# An antibody Fv against papaya calmodulin-like protein 39

The binder covers two helical stretches of calmodulin-like protein 39 from Carica papaya, together with an aspartate-rich loop. This surface mixes aromatic and aliphatic side chains with lysines and arginines. All structures and binding effects described here are model predictions, not experimental findings.

Target: MPHMVGKKAPSPPKRPTEEDIKAALMKFDSNGDHRLSKEELKKAFSNLGALVPGFRSWRGMKLADDDGDGFVDENELPKLIKYVSSLGYAIKA

Starting Fv: VH: QVQLKQSGPGLVQPSQSLSITCTVSGFSLTSYAVHWVRQSPGKGLEWLGLIYSKGEAVYSPAFISRLSISEDNSKSQVFFKMNSLQADDTAIYFCAREIPKRSYLGMDYWGQGTSVTVSS VL: DIVMTQSQKFMSTTVGDRVSITCKASQNVLDLVAWYQQKPGQSPKLLIYSASNRNTGVPDRFTGSGSGTDFTLTISNMQSEDLADYFCQQDLPPPSSTFGGGTKLEIK

Co-folded model of the target and the binder:
């Protein structure tokens, strides 16, 4: 269980909203095109404290990039957000 | 057509290393993850790790200190090596391919298994 | 760790019956659950991926359902070749992918 995000002792979880998760992910949309590349997603997972951000990005792309174009676009973001939510990261507002 | 064939020794002395080769056919290792799973009467099925995309590996935290997974894509082979085996490492060891379908997870093809006994 | 619990270790059944095997996750795993069949001396065989999708070649008498924490594999019109062990699996982060303890179907 990733209570270890940010290397802090776990506290009773306050579940981040899907909007919190979306904001945390889209912080890494560096060119502002409202979609995430594999490398941008890897940076987002690293920022969330993932132990293996390359693998998480690879897994996230497989789950969310339905058309295989190498990006998670706005239509695909809900699936990615649900995946990230299931991983239990603590997100600071 | 998709096959994973395993080789490796079945009897290992305590403290020695286990090496298993998983030879795959019908798919490319560059496009697919291959998982390693073992099965024992006491612990059931345990995920050990995987190798994915360009030979990068991920390991279960319980095994990361003594497990190495690598590949030679030109030979369609995945190599599993685990060091410092003890009696409770006695198990059947499998390699398995991750299902290729986007948006889905599961291991759709499995090797035949390598039965490993760690004698005392 | 995400614990996958199959509360019934053994289930007795007869040919033609409808059998439901349950699996409970210790936390929300979305639909990221697979079901496997394993017969003695054989490797596991993927039946259901992502909670409800039948793998190629799996008879339609096998159905998967559930999401979140509660998952069910249902075998309608049970056949003698369906006598096996059945395992659920979730595939989330490290210590990632964990399996249920299994449910063995036995004939009465």
């Amino acid at each position: 269980m990733p209570h270890m995000v940010g290397k802090k002792a776990p506290s009773p979880p306050k579940r981040p909203t899907e909007e919190d998760i979306k904001a945390a992910l889209m912080k890494f949309d560096s060119n502002g095109d409202h979609r995430l590349s594999k490398e941008e997603l890897k940076k987002a997972f690293s920022n969330l404290g993932a132990l293996v951000p390359g693998f998480r990005s690879w897994r996230g792309m497989k789950l969310a990039d339905d058309d295989g174009d190498g990006f998670v676009d706005e239509n695909e973001l809900p699936k990615l957000i649900k995946y990230v939510s299931s991983l239990g990261y603590a997100i600071k507002a | 057509q998709v096959q994973l064939k395993q080789s490796g020794p079945g009897l290992v002395q305590p403290s020695q290393s286990l090496s298993i080769t998983c030879t795959v056919s019908g798919f490319s290792l560059t496009s697919y993850a291959v998982h390693w799973v073992r099965q024992s009467p006491g612990k059931g099925l345990e995920w050990l790790g995987l190798i994915y995309s360009k030979g990068e590996a991920v390991y279960s935290p319980a095994f990361i200190s003594r497990l190495s997974i690598s590949e030679d894509n030109s030979k369609s082979q995945v190599f599993f090596k685990m060091n410092s085996l003890q009696a409770d490492d006695t198990a059947i060891y499998f390699c398995a391919r991750e299902i290729p379908k986007r948006s889905y997870l599961g291991m759709d093809y499995w090797g035949q298994g390598t039965s490993v006994t760690v004698s005392s | 760790d995400i614990v996958m619990t199959q509360s019934q270790k053994f289930m007795s059944t007869t040919v033609g019956d409808r059998v439901s095997i349950t699996c409970k996750a210790s936390q929300n795993v979305l639909d990221l659950v697979a079901w496997y069949q394993q017969k003695p001396g054989q490797s596991p065989k993927l039946l259901i991926y992502s909670a409800s999708n039948r793998n190629t070649g799996v008879p339609d008498r096998f159905t998967g359902s559930g999401s979140g924490t509660d998952f069910t594999l249902t075998i309608s019109n049970m056949q003698s070749e369906d006598l096996a062990d059945y395992f659920c699996q979730q595939d989330l982060p490290p210590p990632s992918s964990t399996f249920g303890g299994g449910t063995k179907l036995e004939i009465k």

Numbering is sequential along each chain and follows no antibody scheme. Binder residues are marked heavy or light, and unmarked residues belong to the target. Initially, heavy CDR1 and CDR2 meet the helix at F55 and W58, heavy CDR3 runs from there to the loop at D66, and the light chain reaches R59, L63, Y83 and S86. Each mutant is built on the running best, at first the starting Fv.

## The F55–K62 helix and its flanks

The mutant with heavy Y52Q and heavy S103Q is expected to bind far less tightly than the running best. Heavy Y52 lies against G54, F55 and W58 and hydrogen-bonds to the F55 backbone, while heavy S103 bonds to D66 and the backbones of K62 and L63. The mutant cannot be placed reliably on the target. Losing the aromatic ring is a plausible cause, although the swaps are not tested apart.

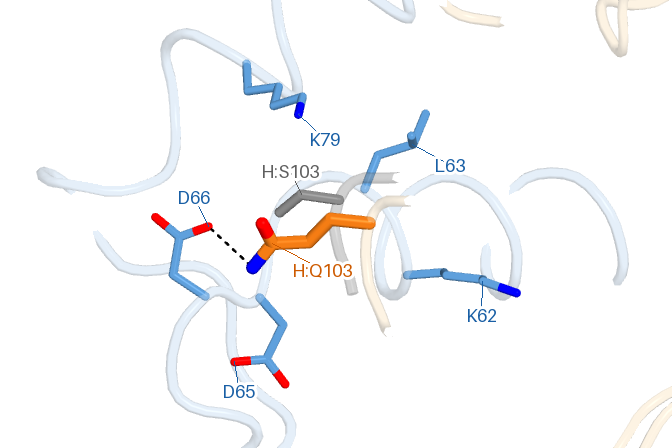
Heavy S103Q near target K62, L63 and D66, with the old side chain gray, the new one orange and target residues blue. Each close-up shows one of several predicted models, with close polar atoms joined by dashes; the text goes by what most predictions agree on, which may be fewer bonds.

If heavy Y52W and heavy E98D are made, predicted binding is comparable. Tryptophan covers the same residues as tyrosine, without the hydrogen bond. The shorter heavy D98 still pairs with R59 and K62 but no longer rests on W58, which heavy L50 now touches. A large ring at heavy 52 may matter more than the hydroxyl. Neither swap is kept.

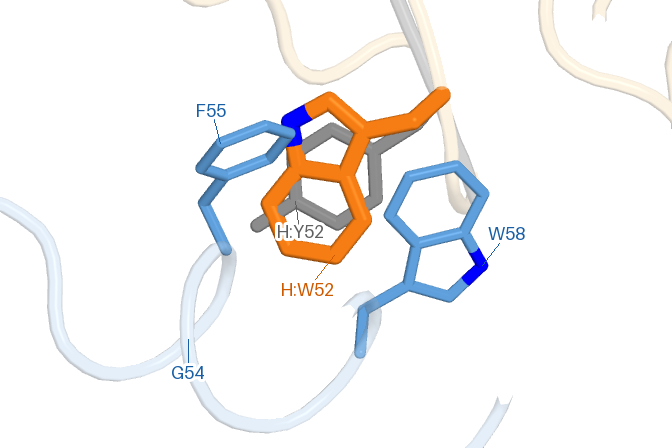
Heavy Y52W beside target G54, F55 and W58.

Heavy E98W with light P94E leaves the modelled association about level with the running best. Heavy W98 trades salt bridges to R59 and K62 for packing on F55 and R59. Light E94 pairs with R56, which the proline only grazed, and contacts L51. The binder shifts, and heavy I99 and heavy S103 lose their backbone bonds to K62. Gains and losses may cancel, and the starting Fv stays.

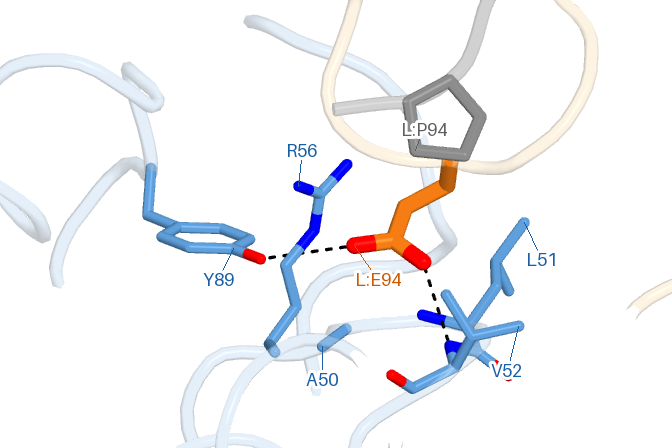
Light P94E near target L51, V52 and R56.

## The D66 loop and the light CDR3 contacts

Heavy S103H, light L92V and light P93D together tighten the predicted hold. Histidine retains the serine's hydrogen bonds and adds packing against D66. Light D93 forms a salt bridge with R56, hardly reached by the proline, and rests on L87. Light V92, however, largely loses the leucine's contact with Y83. The added packing and charge pairing probably outweigh that loss, and all three swaps enter the running best.

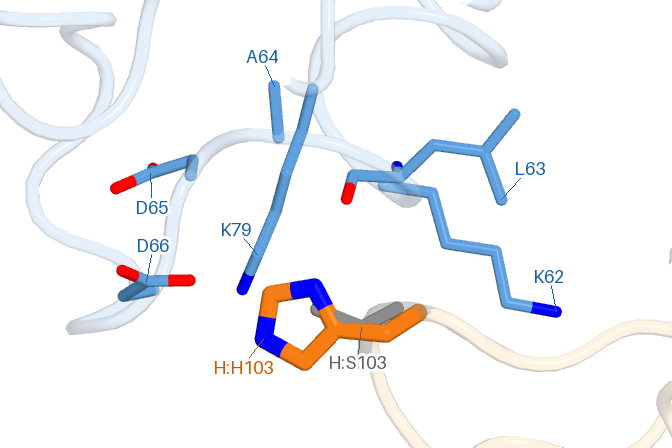
Heavy S103H beside target K62, L63 and D66.

The mutant carrying heavy L105F and light V92L should, by computation, bind more tightly still. The restored leucine reaches Y83, S86 and L87, where valine falls short. Heavy F105 merely brushes R59, whereas the leucine lay against R59, K62 and L63, and heavy V58 gains contact with V52. The contacts point to light L92 as the likelier contributor, without isolating it. Both swaps are carried forward.

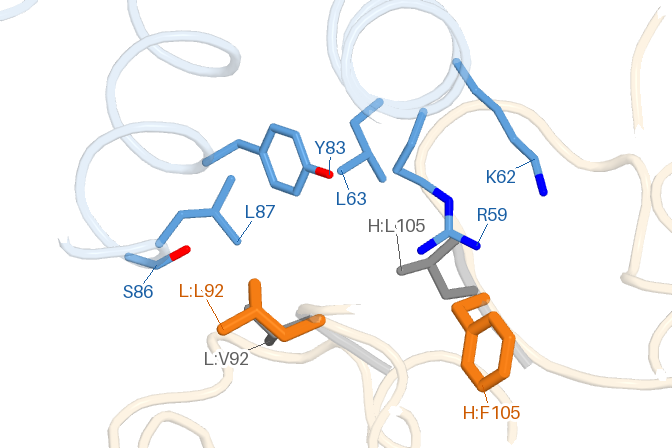
Light V92L and heavy L105F among target R59, K62, L63, Y83, S86 and L87.

## The F55/W58 patch and the Y83 helix

With heavy Y52D and light L30F, binding is predicted to be much poorer. No dependable complex emerges, so the new contacts are unknown. Light L30 ordinarily touches K82 and S86, and heavy Y52 covers F55 and W58. A small, charged aspartate seems ill suited to those aromatic faces, though the bulkier light F30 could also contribute.

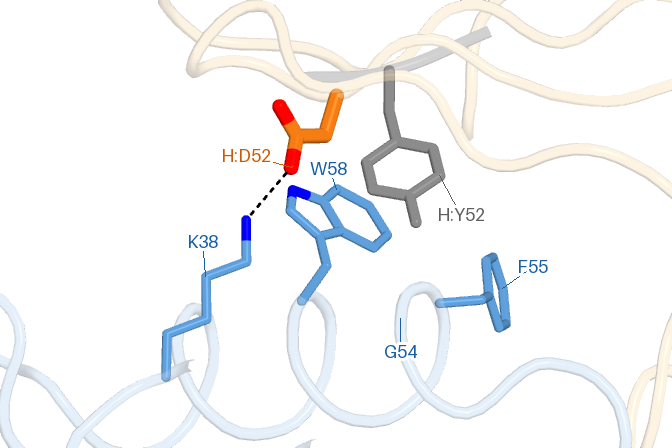
Heavy Y52D near target G54, F55 and W58.

Relative to the running best, heavy Y104H, light D91W and light L92D greatly weaken the computed association. Again the binder finds no convincing position. Heavy Y104 bonds to K62 through its backbone, which histidine could also do in principle. The light-chain swaps look more disruptive, removing the acid paired with R59 and putting a charge where leucine meets Y83 and L87.

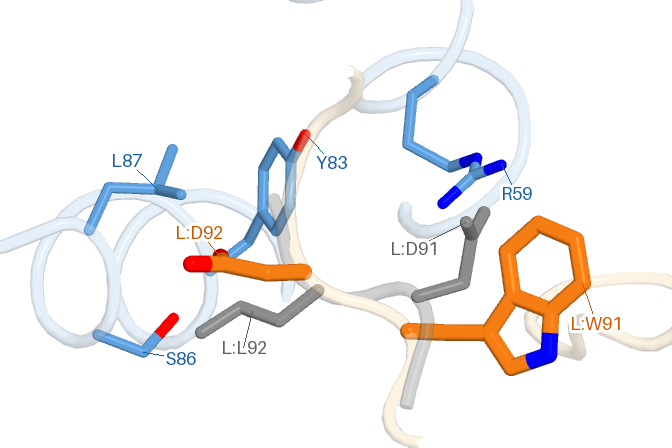
Light L92D and light D91W, overlaid on the earlier design's pose, near target R59, Y83, S86 and L87.

## Around K38 and R56

Heavy S53D, heavy H103S and light D93Q loosen the predicted hold. Heavy D53 pairs with K38 and contacts W58, both of which serine scarcely reaches. Heavy S103 keeps the backbone bonds and finds K79 but gives up D66, while neutral light Q93 stays on L87 without the R56 salt bridge. The new ion pair apparently does not repay those losses.

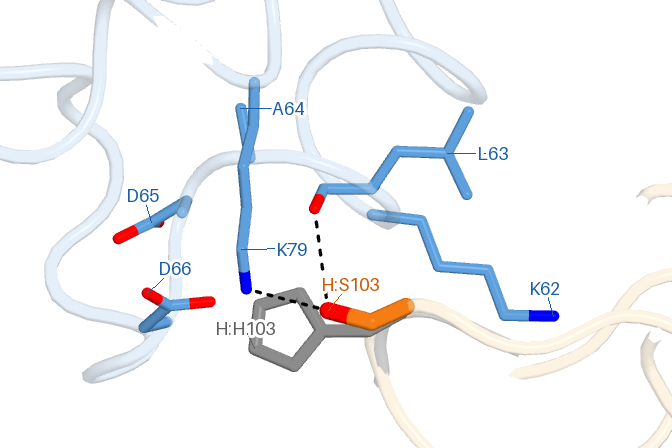
Heavy H103S near target K62, L63, D66 and K79.

The heavy A33V, heavy Y52L and light P94D mutant is expected to bind far more weakly. Heavy V33 meets W58 as alanine does. Heavy L52 still touches F55 and W58 but loses G54 and the backbone hydrogen bond. Light D94 leaves F55 for R56 and Y89, while light D93 loses its own bridge to R56. The second acid may simply displace the first, adding little to offset thinner coverage of the aromatic patch.

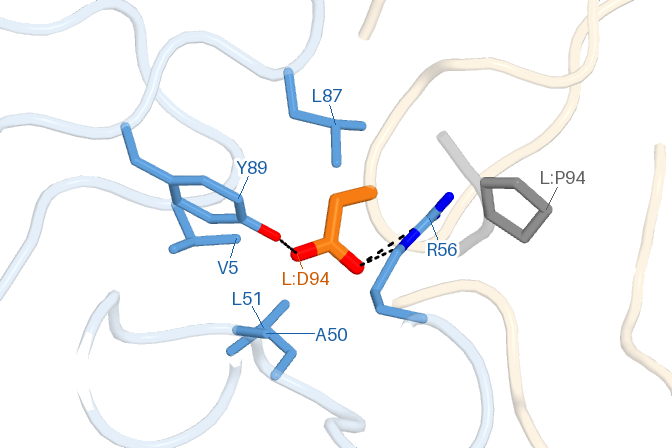
Light P94D near target R56, L87 and Y89, with the old binder overlaid on the new pose.

If heavy S53D, heavy F105N and light N28D are made, the modelled binding is poorer. Heavy D53 again engages K38 and W58. Heavy N105 loses even the phenylalanine's marginal touch on R59, and light 28 has no lasting contact before or after. The binder moves, separating heavy V58 from F55 and breaking the bonds of heavy E98 and heavy I99 to K62. This rearrangement may cost more than the K38 pairing returns.

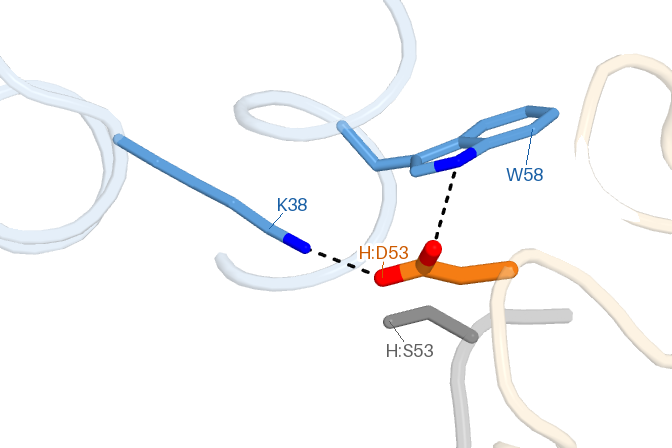
Heavy S53D beside target K38 and W58.

## The light-chain loops from F55 to S86

Heavy S53T with light P94I weakens the predicted association. Threonine adds packing on W58, and isoleucine preserves the proline's F55 contact and backbone bond to R56. Nearby, light L32 loses L63 and light D93 loses L87, although heavy H103 gains L63 and A64. The local contacts do not explain the decline; proline may help by restraining the shape of the loop.

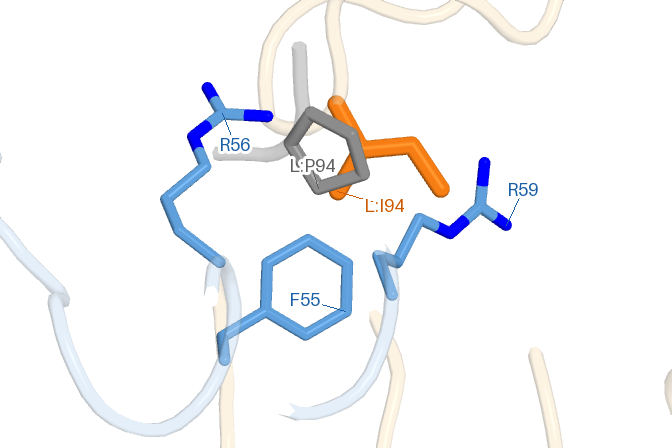
Light P94I near target F55, R56 and R59.

Light L30D and light P94G leave the computed hold looser than that of the running best. Light D30 stays against K82 without forming a salt bridge, and replaces packing on S86 with a hydrogen bond. Glycine keeps the backbone bond to R56 but has no side chain for F55, and light D91 loses its backbone bond to R59. Less nonpolar contact and a more flexible loop could both contribute.

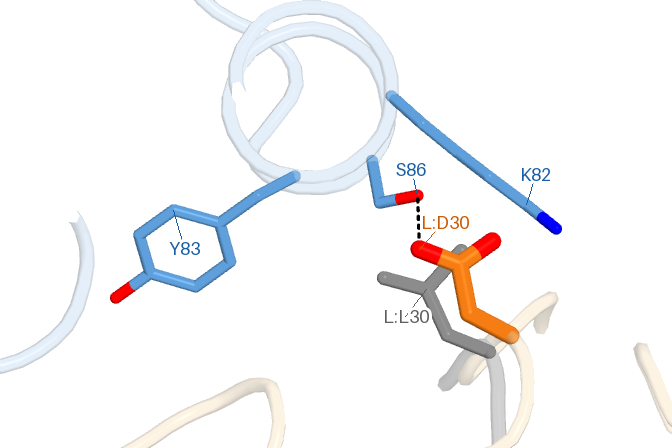
Light L30D beside target K82, Y83 and S86.

The mutant with heavy P100W and light D91E is predicted to bind less tightly. Heavy P100 only skims K62, and the much larger tryptophan finds no stable partner. Light E91 retains the backbone bond to R59 but not the salt bridge, and light P94 loses its bond to R56. Keeping the charge while lengthening the side chain seems insufficient to preserve the geometry here.

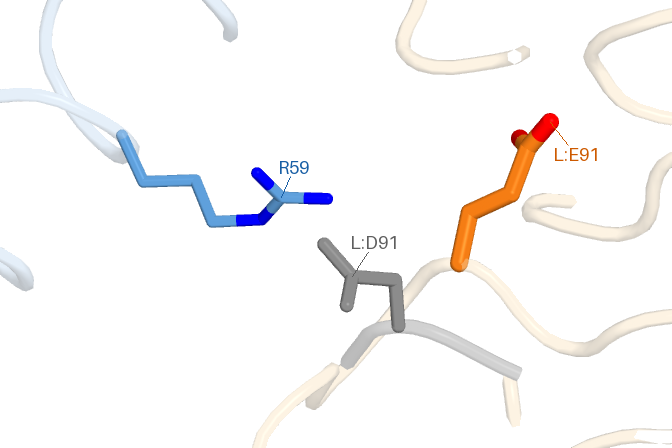
Light D91E beside target R59.

## Both chains around F55

With heavy Y52K and heavy I99S, predicted binding is far poorer. Heavy S99 maintains the isoleucine's backbone bond to K62. Heavy K52 touches W58 but abandons G54 and F55, and brings its positive charge close to K38. Light D91 also lets go of R59. Lost aromatic packing, compounded by repulsion, is the most plausible explanation.

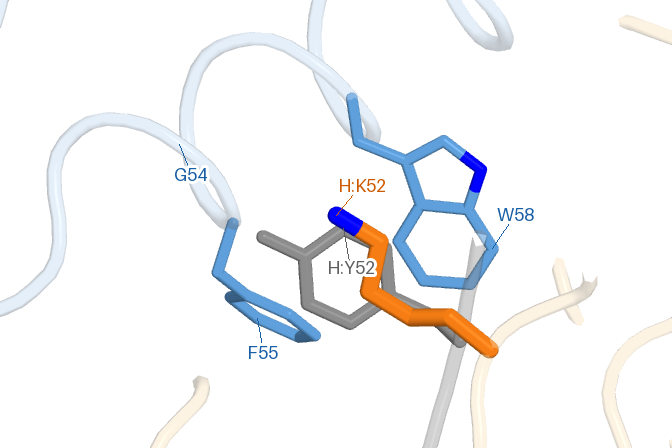
Heavy Y52K near target G54, F55 and W58.

Relative to the running best, heavy Y32N and light P95L strengthen the modelled association. Heavy 32 makes no persistent contact as either residue. Light L95 packs against F55, whereas proline only brushed V52 and R56. Heavy L50 gains W58 and heavy F105 settles onto R59 and K62, although heavy E98 loses its bridge to R59. Fuller nonpolar coverage may account for the gain, but an indirect effect of heavy N32 remains possible. Both swaps join the running best.

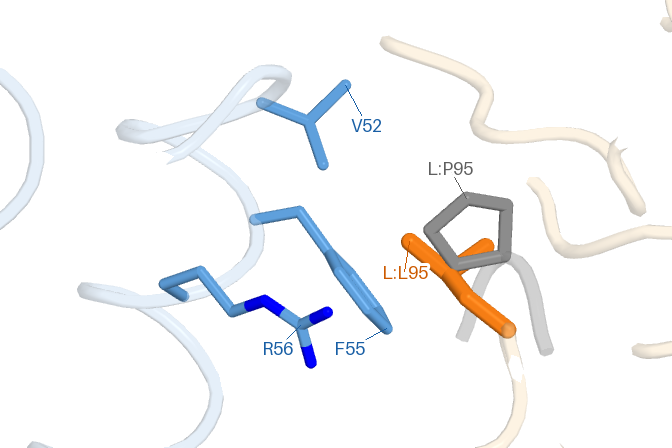
Light P95L near target V52, F55 and R56.

## Heavy CDR3 and light CDR3 along the helix

Heavy I99V, heavy R102H and light P94T make the predicted hold looser. Valine keeps the backbone bond to K62. Heavy H102 bonds to the backbone of D65 instead of D66, and touches G68 but no longer D67. Light T94 retains F55 but not R59, and light L95 comes off F55 while heavy L50 leaves W58. Heavy E98 and light D91 regain salt bridges to R59, which apparently cannot replace the packing.

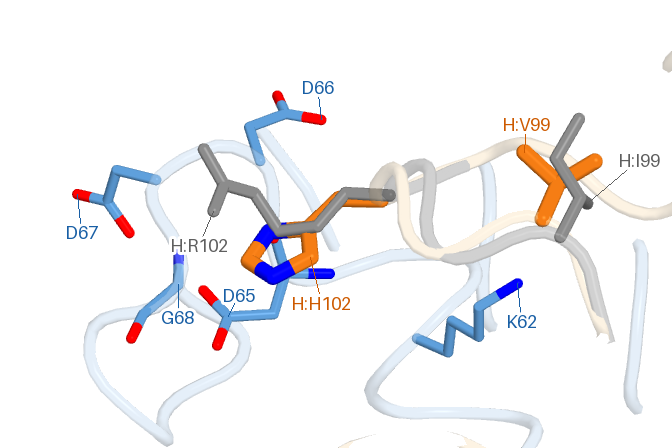
Heavy R102H and heavy I99V along target K62 and D65–G68.

The heavy A33L and heavy H103Q mutant is expected to bind about as well as the running best. Leucine, like alanine, contacts W58. Glutamine keeps the K62 backbone bond and the packing on D66, exchanging hydrogen bonds to L63 and D66 for one to K79. Heavy E98 regains R59, but light L95 loses F55. Glutamine thus seems tolerable at heavy 103, which casts further suspicion on heavy Y52Q in the first mutant. Neither swap is retained.

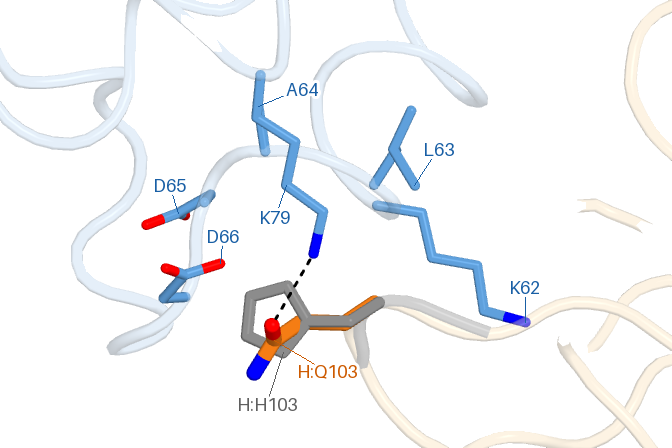
Heavy H103Q near target K62, D66 and K79.

If light P94G and light L95M are made, computed binding is much poorer. Methionine still meets F55 and adds V52, but glycine gives up nearly all the proline's packing on F55 and R59. Across the interface, heavy L50 loses W58, heavy S53 loses K38 and heavy V58 loses V52. A less constrained light CDR3 may unsettle both chains, though the methionine's share is unresolved.

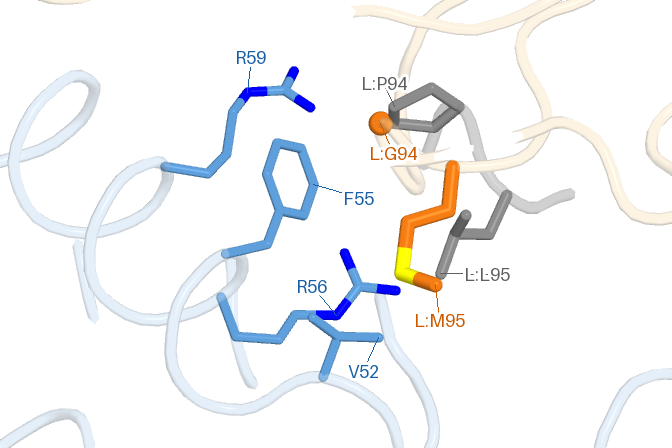
Light L95M and light P94G near target V52, F55, R56 and R59.

## The interface as a whole

The best design overall carries heavy Y32N, heavy S103H, heavy L105F, light P93D and light P95L. Its interface is modelled with confidence, and it is predicted to bind far better than the starting Fv.

Final Fv: VH: QVQLKQSGPGLVQPSQSLSITCTVSGFSLTSNAVHWVRQSPGKGLEWLGLIYSKGEAVYSPAFISRLSISEDNSKSQVFFKMNSLQADDTAIYFCAREIPKRHYFGMDYWGQGTSVTVSS VL: DIVMTQSQKFMSTTVGDRVSITCKASQNVLDLVAWYQQKPGQSPKLLIYSASNRNTGVPDRFTGSGSGTDFTLTISNMQSEDLADYFCQQDLDPLSSTFGGGTKLEIK

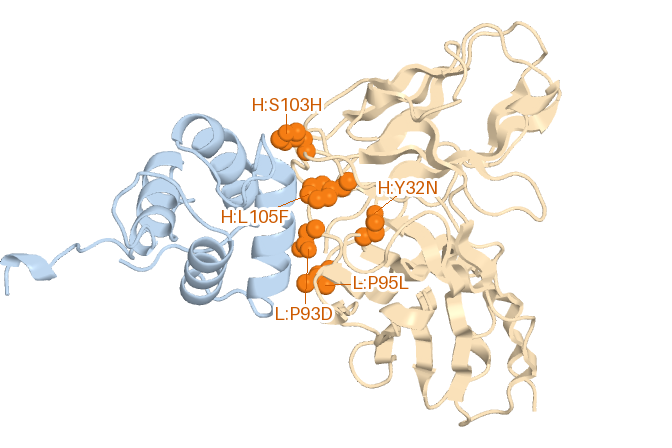
The final complex, with the target pale blue, the binder pale orange and side chains that differ from the start as orange spheres.

Because the swaps come in groups, preferences at single positions are inferences. The predictions favor broad nonpolar coverage of F55 and W58, with a large aromatic residue at heavy 52, supported by heavy L50, heavy V58, light P94 and leucine at light 95. They also favor leucine at light 92 against Y83 and L87, and an aspartate at light 93 facing R56. Heavy CDR3 is best kept with its backbone bonded to K62, histidine or glutamine at heavy 103 against D66, and a hydrophobic side chain at heavy 105.

The predictions disfavor mutants that put a non-aromatic residue at heavy 52, replace light D91, or introduce glycine at light 94. Additional salt bridges to K38, R56 or R59 do not appear worth pursuing at the expense of packing on F55 and W58.